The target is an RNA-binding S4 domain-containing protein from Raineyella, and the sequence used here may be just one domain of it. The site runs along a strand near its C-terminus, takes in the acidic loops on either side, and reaches over to a neighboring helical patch.

Target sequence: MQSTSGPRTPGQDPQDTPPGAADDPISSAADEQTIKLGQFLKWANLAESGAEARELVQGGYVRVDGEVETRRGRHLHVGQQVTLAYPGEDEITVVVEDL

Starting nanobody sequence: QVQLQESGGGLVMTGGSLRLSCAVSGRTRSVQASAWFRQAPGKEREFVSGMWLLDDSTYSADSVKDRFTISRDKTKNTVYLQMNSLKPEDTAVYYCAASRVHMSNRRPRLEDMHYWGQGTQVTVSS

Computed backbone of the complex, before any changes:
């Protein structure tokens, strides 16, 4: 059975015109400092390079809040859980921190 | 797999110091947090000090925070516990533990640990 960290609603996906900004009065400005999934994998030492990060994400080995994500440009928000589930290895989970 | 091996325990007089080491080997990428726990005879295992490895944030139990310091050597994959001003109540088996989960908004907890060492005895005599 895959990780059961509970599906979170996938975050808002707008990069240019975020619809959540209309109803998120303050957090929208703070969310402009989000991190993309591929960059996060490198920052969290789950991938050693951009090429590895791309391969892990596009290969389906990475989940965001329990749901497989294949777009390395997916924006991540504080509180989301990123899981690397590479075959033959124990799963690793890193929570996106409130910085 | 991850293996943890403690060393540095022993007998020491009250007021003395010891440094425990925890060598981490195997798939070290899986280790996102390291922590020390201890267990005295007849008591439950309790948190001593811990560290989230991505940002090096550290936490220590109130009873030891002014006396014990957790640290690490990234190049040796080794985590340390420097124990100063030891008291008889510090007598316990000390365990190194590690977690596959990283989060830094709270201390690492017993239930977060996925890997454990065998333990090293620390005895503080009067």
């Amino acid at each position: 059975m895959q990780s059961t960290s509970g599906p979170r609603t996938p975050g808002q996906d707008p990069q240019d015109t975020p619809p959540g900004a209309a109803d998120d009065p303050i957090s929208s400005a703070a969310d402009e400092q989000t991190i993309k999934l591929g960059q996060f994998l490198k920052w969290a030492n789950l991938a050693e390079s951009g090429a590895e990060a791309r391969e892990l994400v596009q290969g389906g080995y990475v989940r965001v809040d329990g749901e497989v994500e294949t777009r390395r440009g997916r924006h991540l928000h504080v509180g989301q859980q990123v899981t690397l589930a590479y075959p033959g290895e124990d799963e690793i989970t890193v929570v996106v921190e409130d910085l | 797999q991850v293996q943890l091996q403690e060393s540095g325990g022993g007998l020491v007089m009250t007021g003395g110091s010891l440094r425990l080491s925890c060598a981490v080997s195997g798939r070290t990428r899986s280790v996102q947090a390291s922590a020390w726990f201890r267990q005295a005879p007849g008591k439950e295992r309790e948190f001593v000090s811990g560290m989230w490895l991505l940002d090096d944030s550290t936490y220590s139990a109130d009873s030891v925070k002014d006396r014990f310091t957790i640290s690490r050597d990234k190049t040796k994959n080794t985590v340390y516990l420097q124990m100063n001003s030891l008291k008889p109540e510090d007598t316990a088996v000390y365990y190194c533990a590690a977690s596959r989960v990283h989060m830094s908004n709270r201390r690492p907890r017993l239930e977060d640990m996925h890997y454990w060492g065998q333990g090293t005895q620390v005895t503080v005599s009067s």

Residues are numbered sequentially along each chain, not by an antibody scheme. Every structure and outcome here is a computed prediction, not a laboratory measurement.

In the starting model, the nanobody's CDR3 lies alongside the target strand I92 to V95, pairing backbone to backbone. CDR1 faces target I92 and the acidic E52 and E89, while L54 of CDR2 rests against target W43, A44, N45 and V94. Each mutant changes one nanobody residue in the incumbent, the best design so far, and is compared with it.

## Proline at 101

What does V101→P do in CDR3? It is expected to hurt. Valine only grazes target T93, but its neighbors in the nanobody, R100 and H102, both make backbone hydrogen bonds to that residue. Proline restricts the backbone and may distort this pairing, though the mutant cannot be placed reliably enough to check.

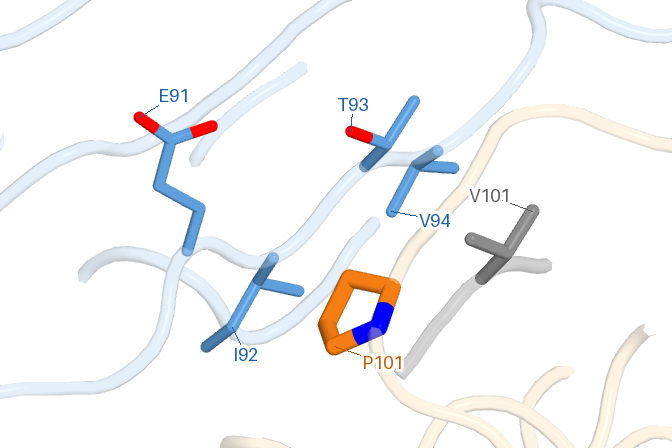
V101→P overlaid on the earlier pose near target E91 to V94, with the old side chain gray, the new one orange and target residues blue. These views use one predicted model apiece and draw its polar contacts as dashes; the text counts only contacts that most of the models share.

## Tryptophan at 29

How does R29→W fare in CDR1? It comes out behind in the prediction. The arginine forms salt bridges with target E52 and E89, hydrogen-bonds to the backbone of L46 and leans on I92. Tryptophan is bulky and uncharged, a likely mismatch for this acidic spot, and the mutant's pose is uncertain.

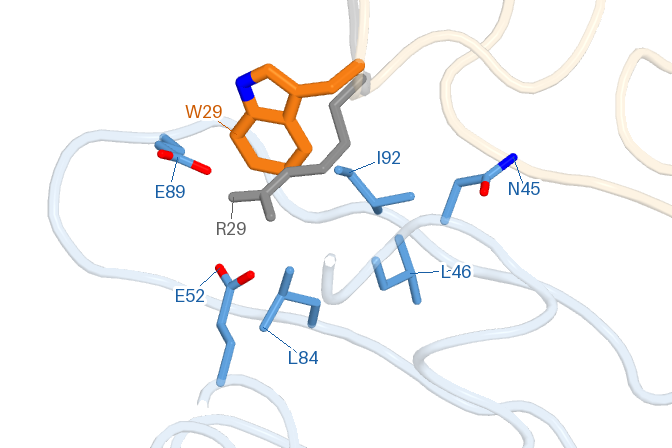
R29→W superimposed on the earlier pose, with target L46, E52, E89 and I92.

## Tyrosine at 100

What about R100→Y in CDR3? This mutant is a poorer predicted binder. R100 lies against target D90, hydrogen-bonds to the backbone of E91 and pairs its own backbone with T93. Tyrosine could in principle keep that pairing, so the missing positive charge is a plausible cause, but there is no trustworthy pose to confirm it.

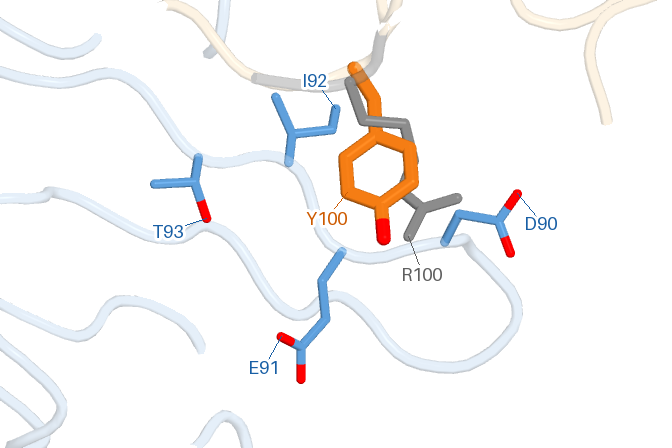
R100→Y drawn on the earlier pose beside target D90 to T93.

## Asparagine at 55

What happens with D55→N in CDR2? It is predicted to strengthen binding greatly, and the mutant becomes the incumbent. The aspartate has no consistent contact with the target, and the asparagine merely brushes target E97, so direct contacts explain little. Electrostatics may be the answer: asparagine keeps the shape while removing a negative charge near an acidic surface.

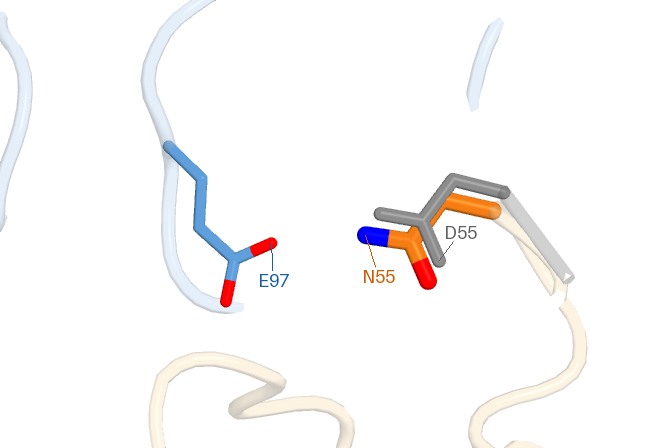
D55→N shown with target E97.

## Glycine at 104

With N55 in place, how does S104→G compare? The prediction is essentially unchanged, and the incumbent stays. This CDR3 serine hydrogen-bonds to target E97 through both backbone and side chain, whereas glycine hardly reaches it. The nanobody's N55 gains a hydrogen bond to E97 and H102 settles against it, which may make up the difference.

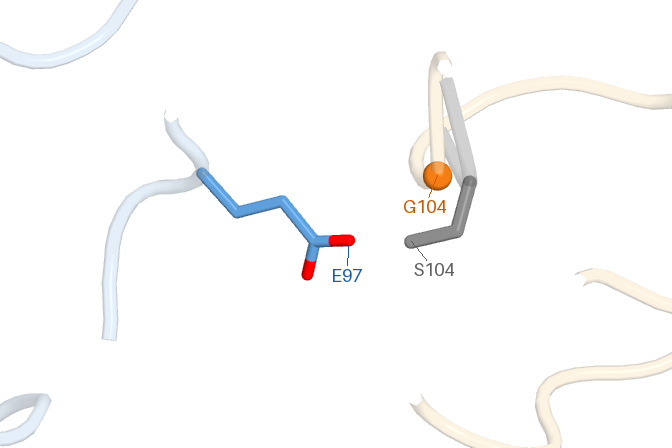
S104→G next to target E97.

## Threonine at 104

And S104→T? It is expected to hurt a great deal. Threonine keeps the backbone hydrogen bond to target E97 but loses the side-chain one, and the nanobody's L54 parts from target V94. Since glycine is tolerated, the lost bond alone is an unlikely cause. The extra methyl group may instead shift how the nanobody sits.

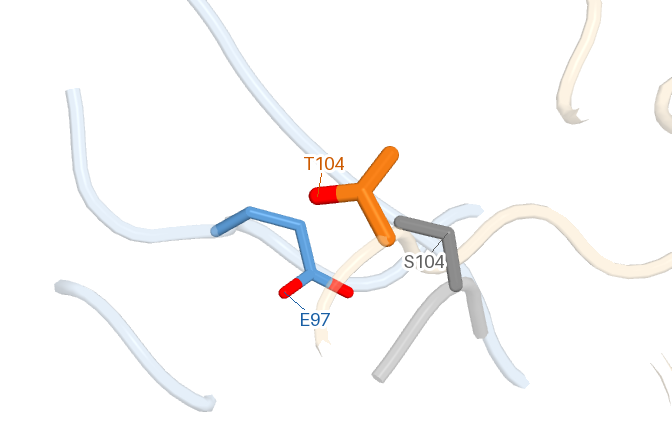
S104→T alongside target E97.

## Asparagine at 104

How does S104→N turn out? It lands far behind in the prediction. Asparagine touches target E97 without serine's hydrogen bonds, and the neighboring M103 loses hold of target V95. The nanobody's N55 bonds to E97, as in the glycine mutant, but that is not enough here. Together, the three substitutions suggest little room for anything larger than serine.

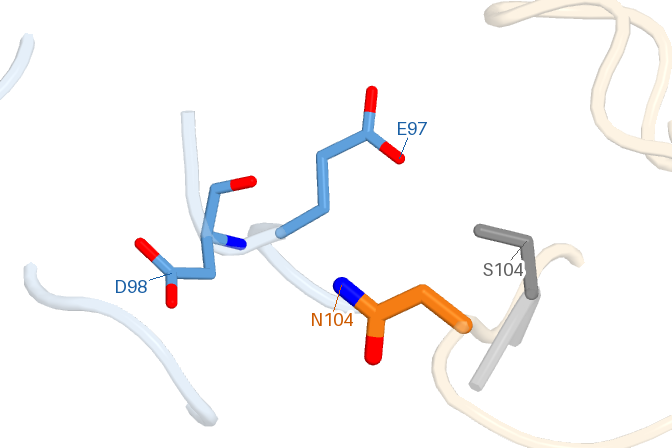
S104→N with target E97 and D98.

## Lysine at 115

What is the effect of Y115→K, at the end of CDR3? It is predicted to weaken binding. Tyrosine hydrogen-bonds to target D90, while lysine finds no lasting partner. A positive charge might seem a natural match for aspartate, but the rigid ring probably positions its hydroxyl in a way the flexible lysine cannot copy.

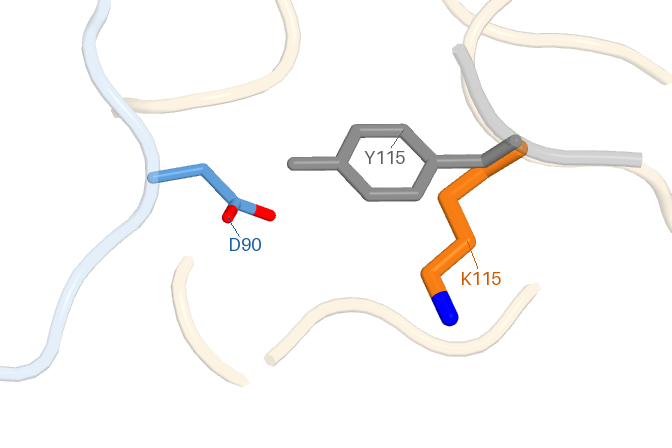
Y115→K near target D90.

## Tyrosine at 103

Where does M103→Y in CDR3 leave the design? It makes a much poorer predicted binder. Both side chains rest on target V95, and the nanobody even adds contacts, from Q32 to target V94 and from V101 to T93. However, its H102 loses a hydrogen bond to target E97 that the incumbent has. The ring may nudge the loop out of position, a cost the extra contacts do not repay.

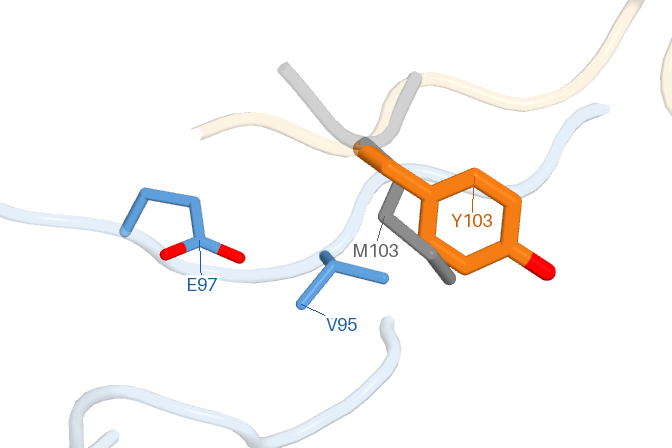
M103→Y with target V95 and E97.

## Glutamate at 32

How does the design respond to Q32→E in CDR1? The mutation is expected to hurt badly. Glutamine sits against the hydrophobic target I92. Glutamate has nearly the same shape but puts a negative charge there, on an already acidic site. That is a plausible liability, although the mutant's placement is too uncertain to show it.

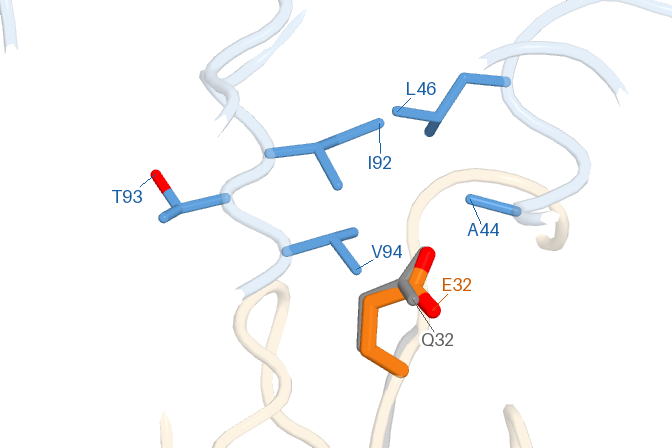
Q32→E overlaid on the earlier pose, with target A44, L46 and I92 to V94.

## Asparagine at 32

What does Q32→N do? It comes out well behind in the prediction. Asparagine keeps the neutral amide but is one carbon shorter, and may not nestle against target I92 as glutamine does. Again no dependable pose emerges. Taken with the glutamate result, this suggests that both length and neutrality matter.

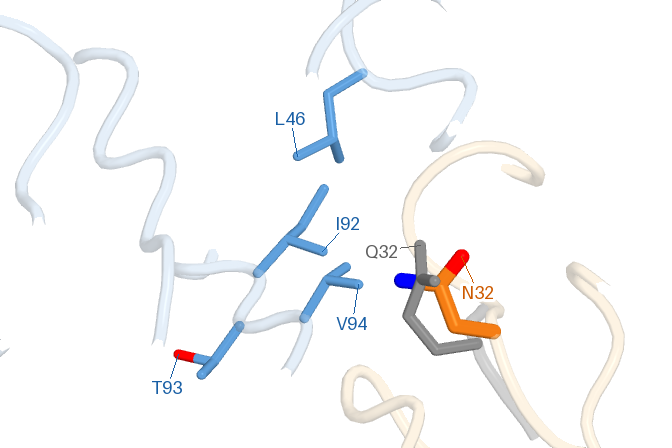
Q32→N shown with target L46 and I92 to V94.

## Leucine at 29

How does R29→L compare? It is predicted to weaken binding sharply, and the model cannot settle on a pose. Leucine could in principle mimic arginine's contacts with target L84 and I92, but not its salt bridges to E52 and E89 or its hydrogen bond to the L46 backbone. As with tryptophan, a hydrophobic side chain seems no substitute for that charged network.

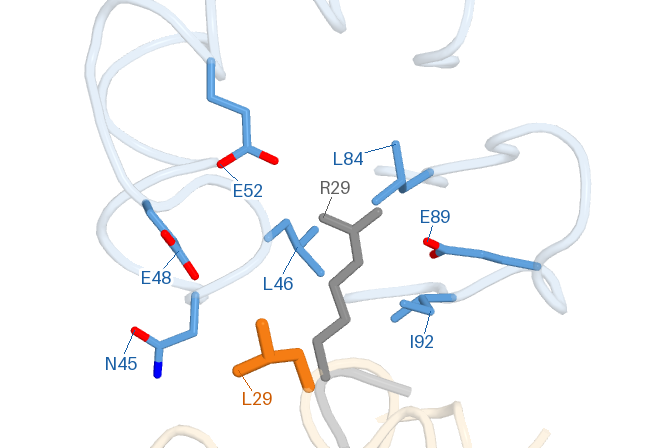
R29→L superimposed on the earlier pose among target L46, E52, L84, E89 and I92.

## Glycine at 27

What follows from R27→G in CDR1? The result is a poorer predicted binder. Arginine hydrogen-bonds to the backbone of target G88 and lies along E89, while glycine makes no regular contact. The mutation also removes a positive charge beside the acidic loop and may loosen CDR1, and these effects cannot be separated here.

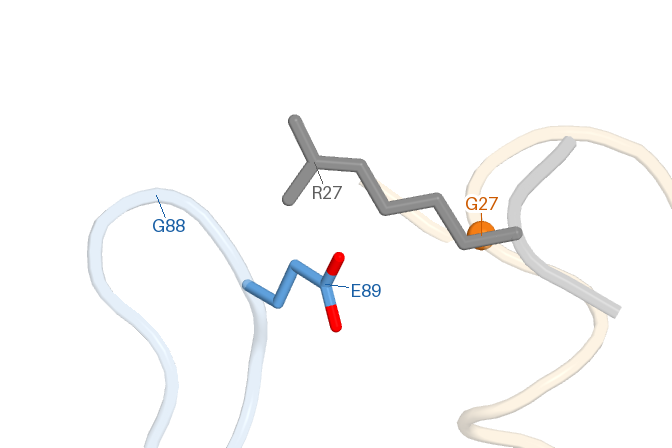
R27→G beside target G88 and E89.

## Lysine at 103

What about M103→K? It comes out roughly level in the prediction, so methionine stays. Lysine lies against target V95 just as methionine does, presumably using the hydrocarbon part of its side chain. Given the tyrosine result, a slim, flexible shape seems to matter here, while the added charge brings no evident benefit.

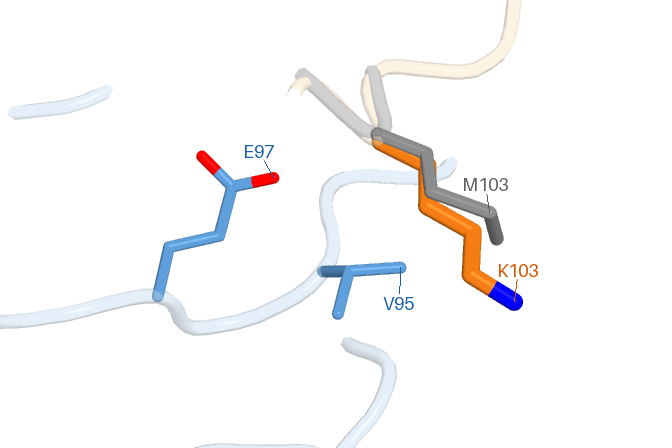
M103→K with target V95 and E97.

## Alanine at 30

How does S30→A fare in CDR1? It is expected to help, and it joins N55 in the new incumbent. Both residues touch target I92, but a methyl group is likely a better neighbor for isoleucine than a hydroxyl. The surroundings adjust too. The nanobody's R27 takes over from R29 against I92 and hydrogen-bonds to the backbone of target D90, while its framework residue Q1 bonds to the backbone of target G88.

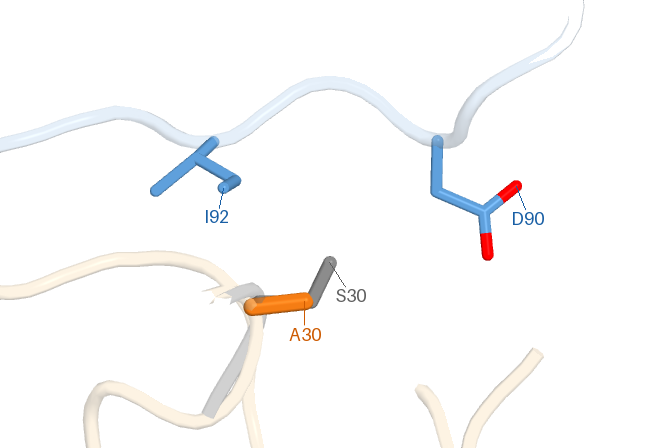
S30→A next to target D90 and I92.

## Glutamine at 100

What does R100→Q do to this incumbent? It is predicted to weaken binding considerably. Arginine lies across target D90 and E91, hydrogen-bonding to the E91 backbone and pairing with T93. Glutamine can donate hydrogen bonds but is shorter and neutral, so polarity alone appears insufficient. The mutant's own contacts cannot be read with confidence.

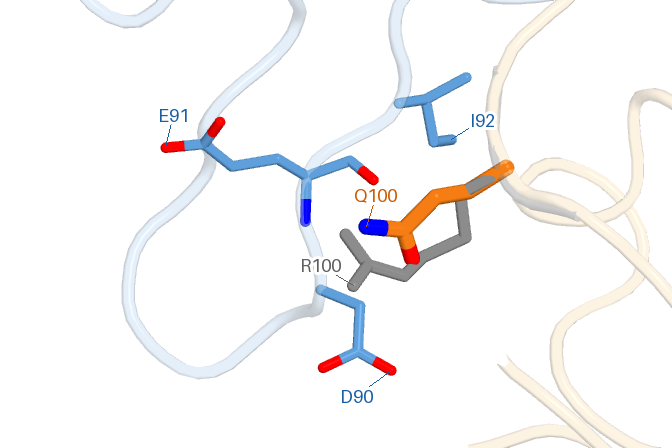
R100→Q drawn on the earlier pose with target D90, E91 and I92.

## Glycine at 30

How does A30→G turn out? It falls far behind in the prediction, with no reliable placement on the target. Glycine removes the methyl group that meets target I92 and gives the backbone more freedom. Either could explain why alanine, and serine before it, support a defined pose that glycine does not.

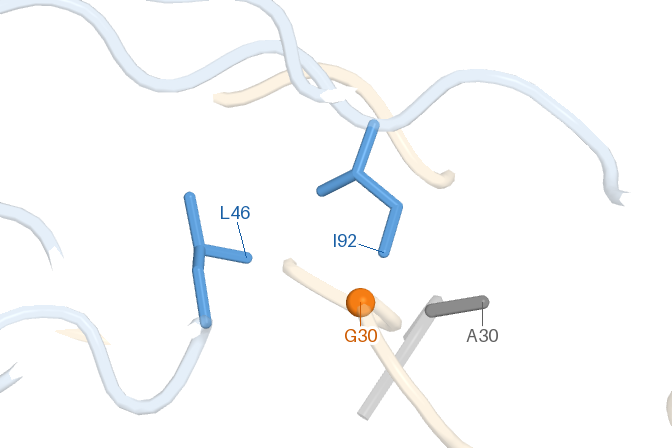
A30→G overlaid on the earlier pose near target L46 and I92.

## Isoleucine at 100

And R100→I? This is a far poorer predicted binder, and its pose is in doubt. Isoleucine generally suits a strand, but it has no charge for target D90 and E91 and no side-chain hydrogen bond to offer. Tyrosine, glutamine and isoleucine all lack arginine's combination of reach and positive charge, which is probably what this position needs.

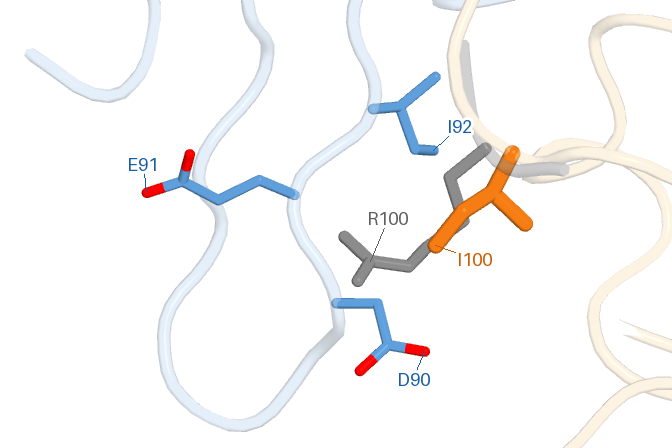
R100→I with target D90, E91 and I92.

## Leucine at 101

What is the effect of V101→L? It comes out ahead in the prediction and becomes the incumbent. Where valine just skims target T93, the longer leucine makes solid contact. Unlike proline, it likely adds this packing without straining the backbone, and the nanobody's R100 and H102 remain paired with the target strand.

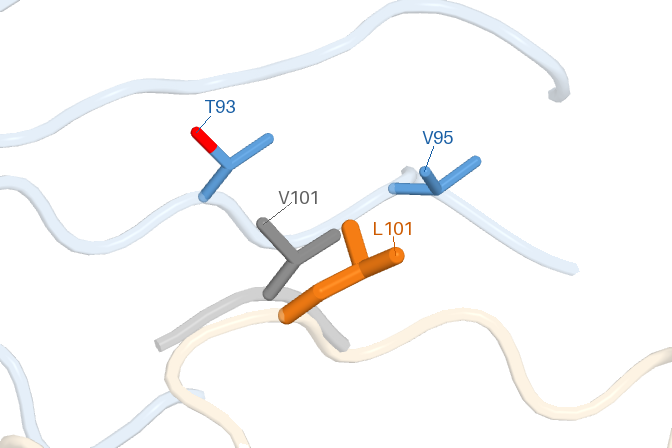
V101→L beside target T93 and V95.

## The resulting design

The best design overall carries S30→A + D55→N + V101→L. It is a far better predicted binder than the starting nanobody, and its interface is modelled with confidence.

Final nanobody sequence: QVQLQESGGGLVMTGGSLRLSCAVSGRTRAVQASAWFRQAPGKEREFVSGMWLLNDSTYSADSVKDRFTISRDKTKNTVYLQMNSLKPEDTAVYYCAASRLHMSNRRPRLEDMHYWGQGTQVTVSS

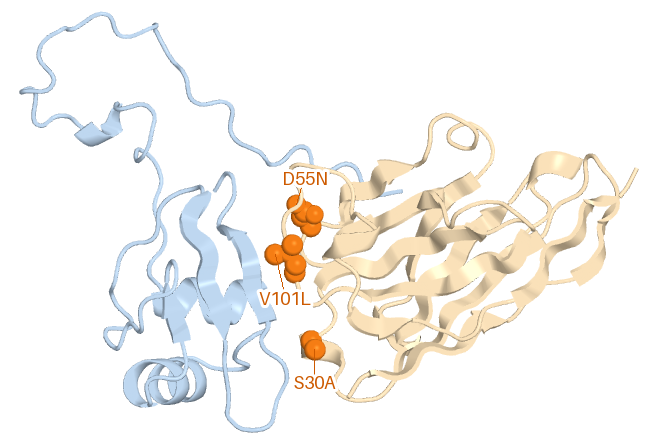
The final complex, with the target pale blue, the nanobody pale orange and the side chains that differ from the start as orange spheres.

## What this target wants

The predictions favor a CDR3 that pairs with the target's strand, through backbone hydrogen bonds from nanobody positions 100 and 102 to target T93 and V95. Along that stretch they prefer leucine at 101, a slim methionine or lysine at 103, and a small serine or glycine at 104. Proline at 101, tyrosine at 103, and threonine or asparagine at 104 are expected to hurt.

Around the target's acidic residues, they favor well-placed arginines. In the final model, the nanobody's R29 forms salt bridges with target E52 and E89, R27 with E89, and R100 with D90, and every replacement tried for them weakens predicted binding. Charge is not a general remedy, though: target D90 is better served by tyrosine than lysine at nanobody position 115. Negative charge is disfavored at nanobody positions 32 and 55, where glutamine and asparagine do much better.

Against target I92, the predictions favor alanine at nanobody position 30 over serine or glycine, and the full length of glutamine at 32. The nanobody's L54 covers target W43, A44 and V94, though it is never varied. Overall, the favored binder keeps the strand pairing, fits hydrophobic neighbors closely without crowding them, and meets the acidic surface with arginines and neutral hydrogen-bond donors.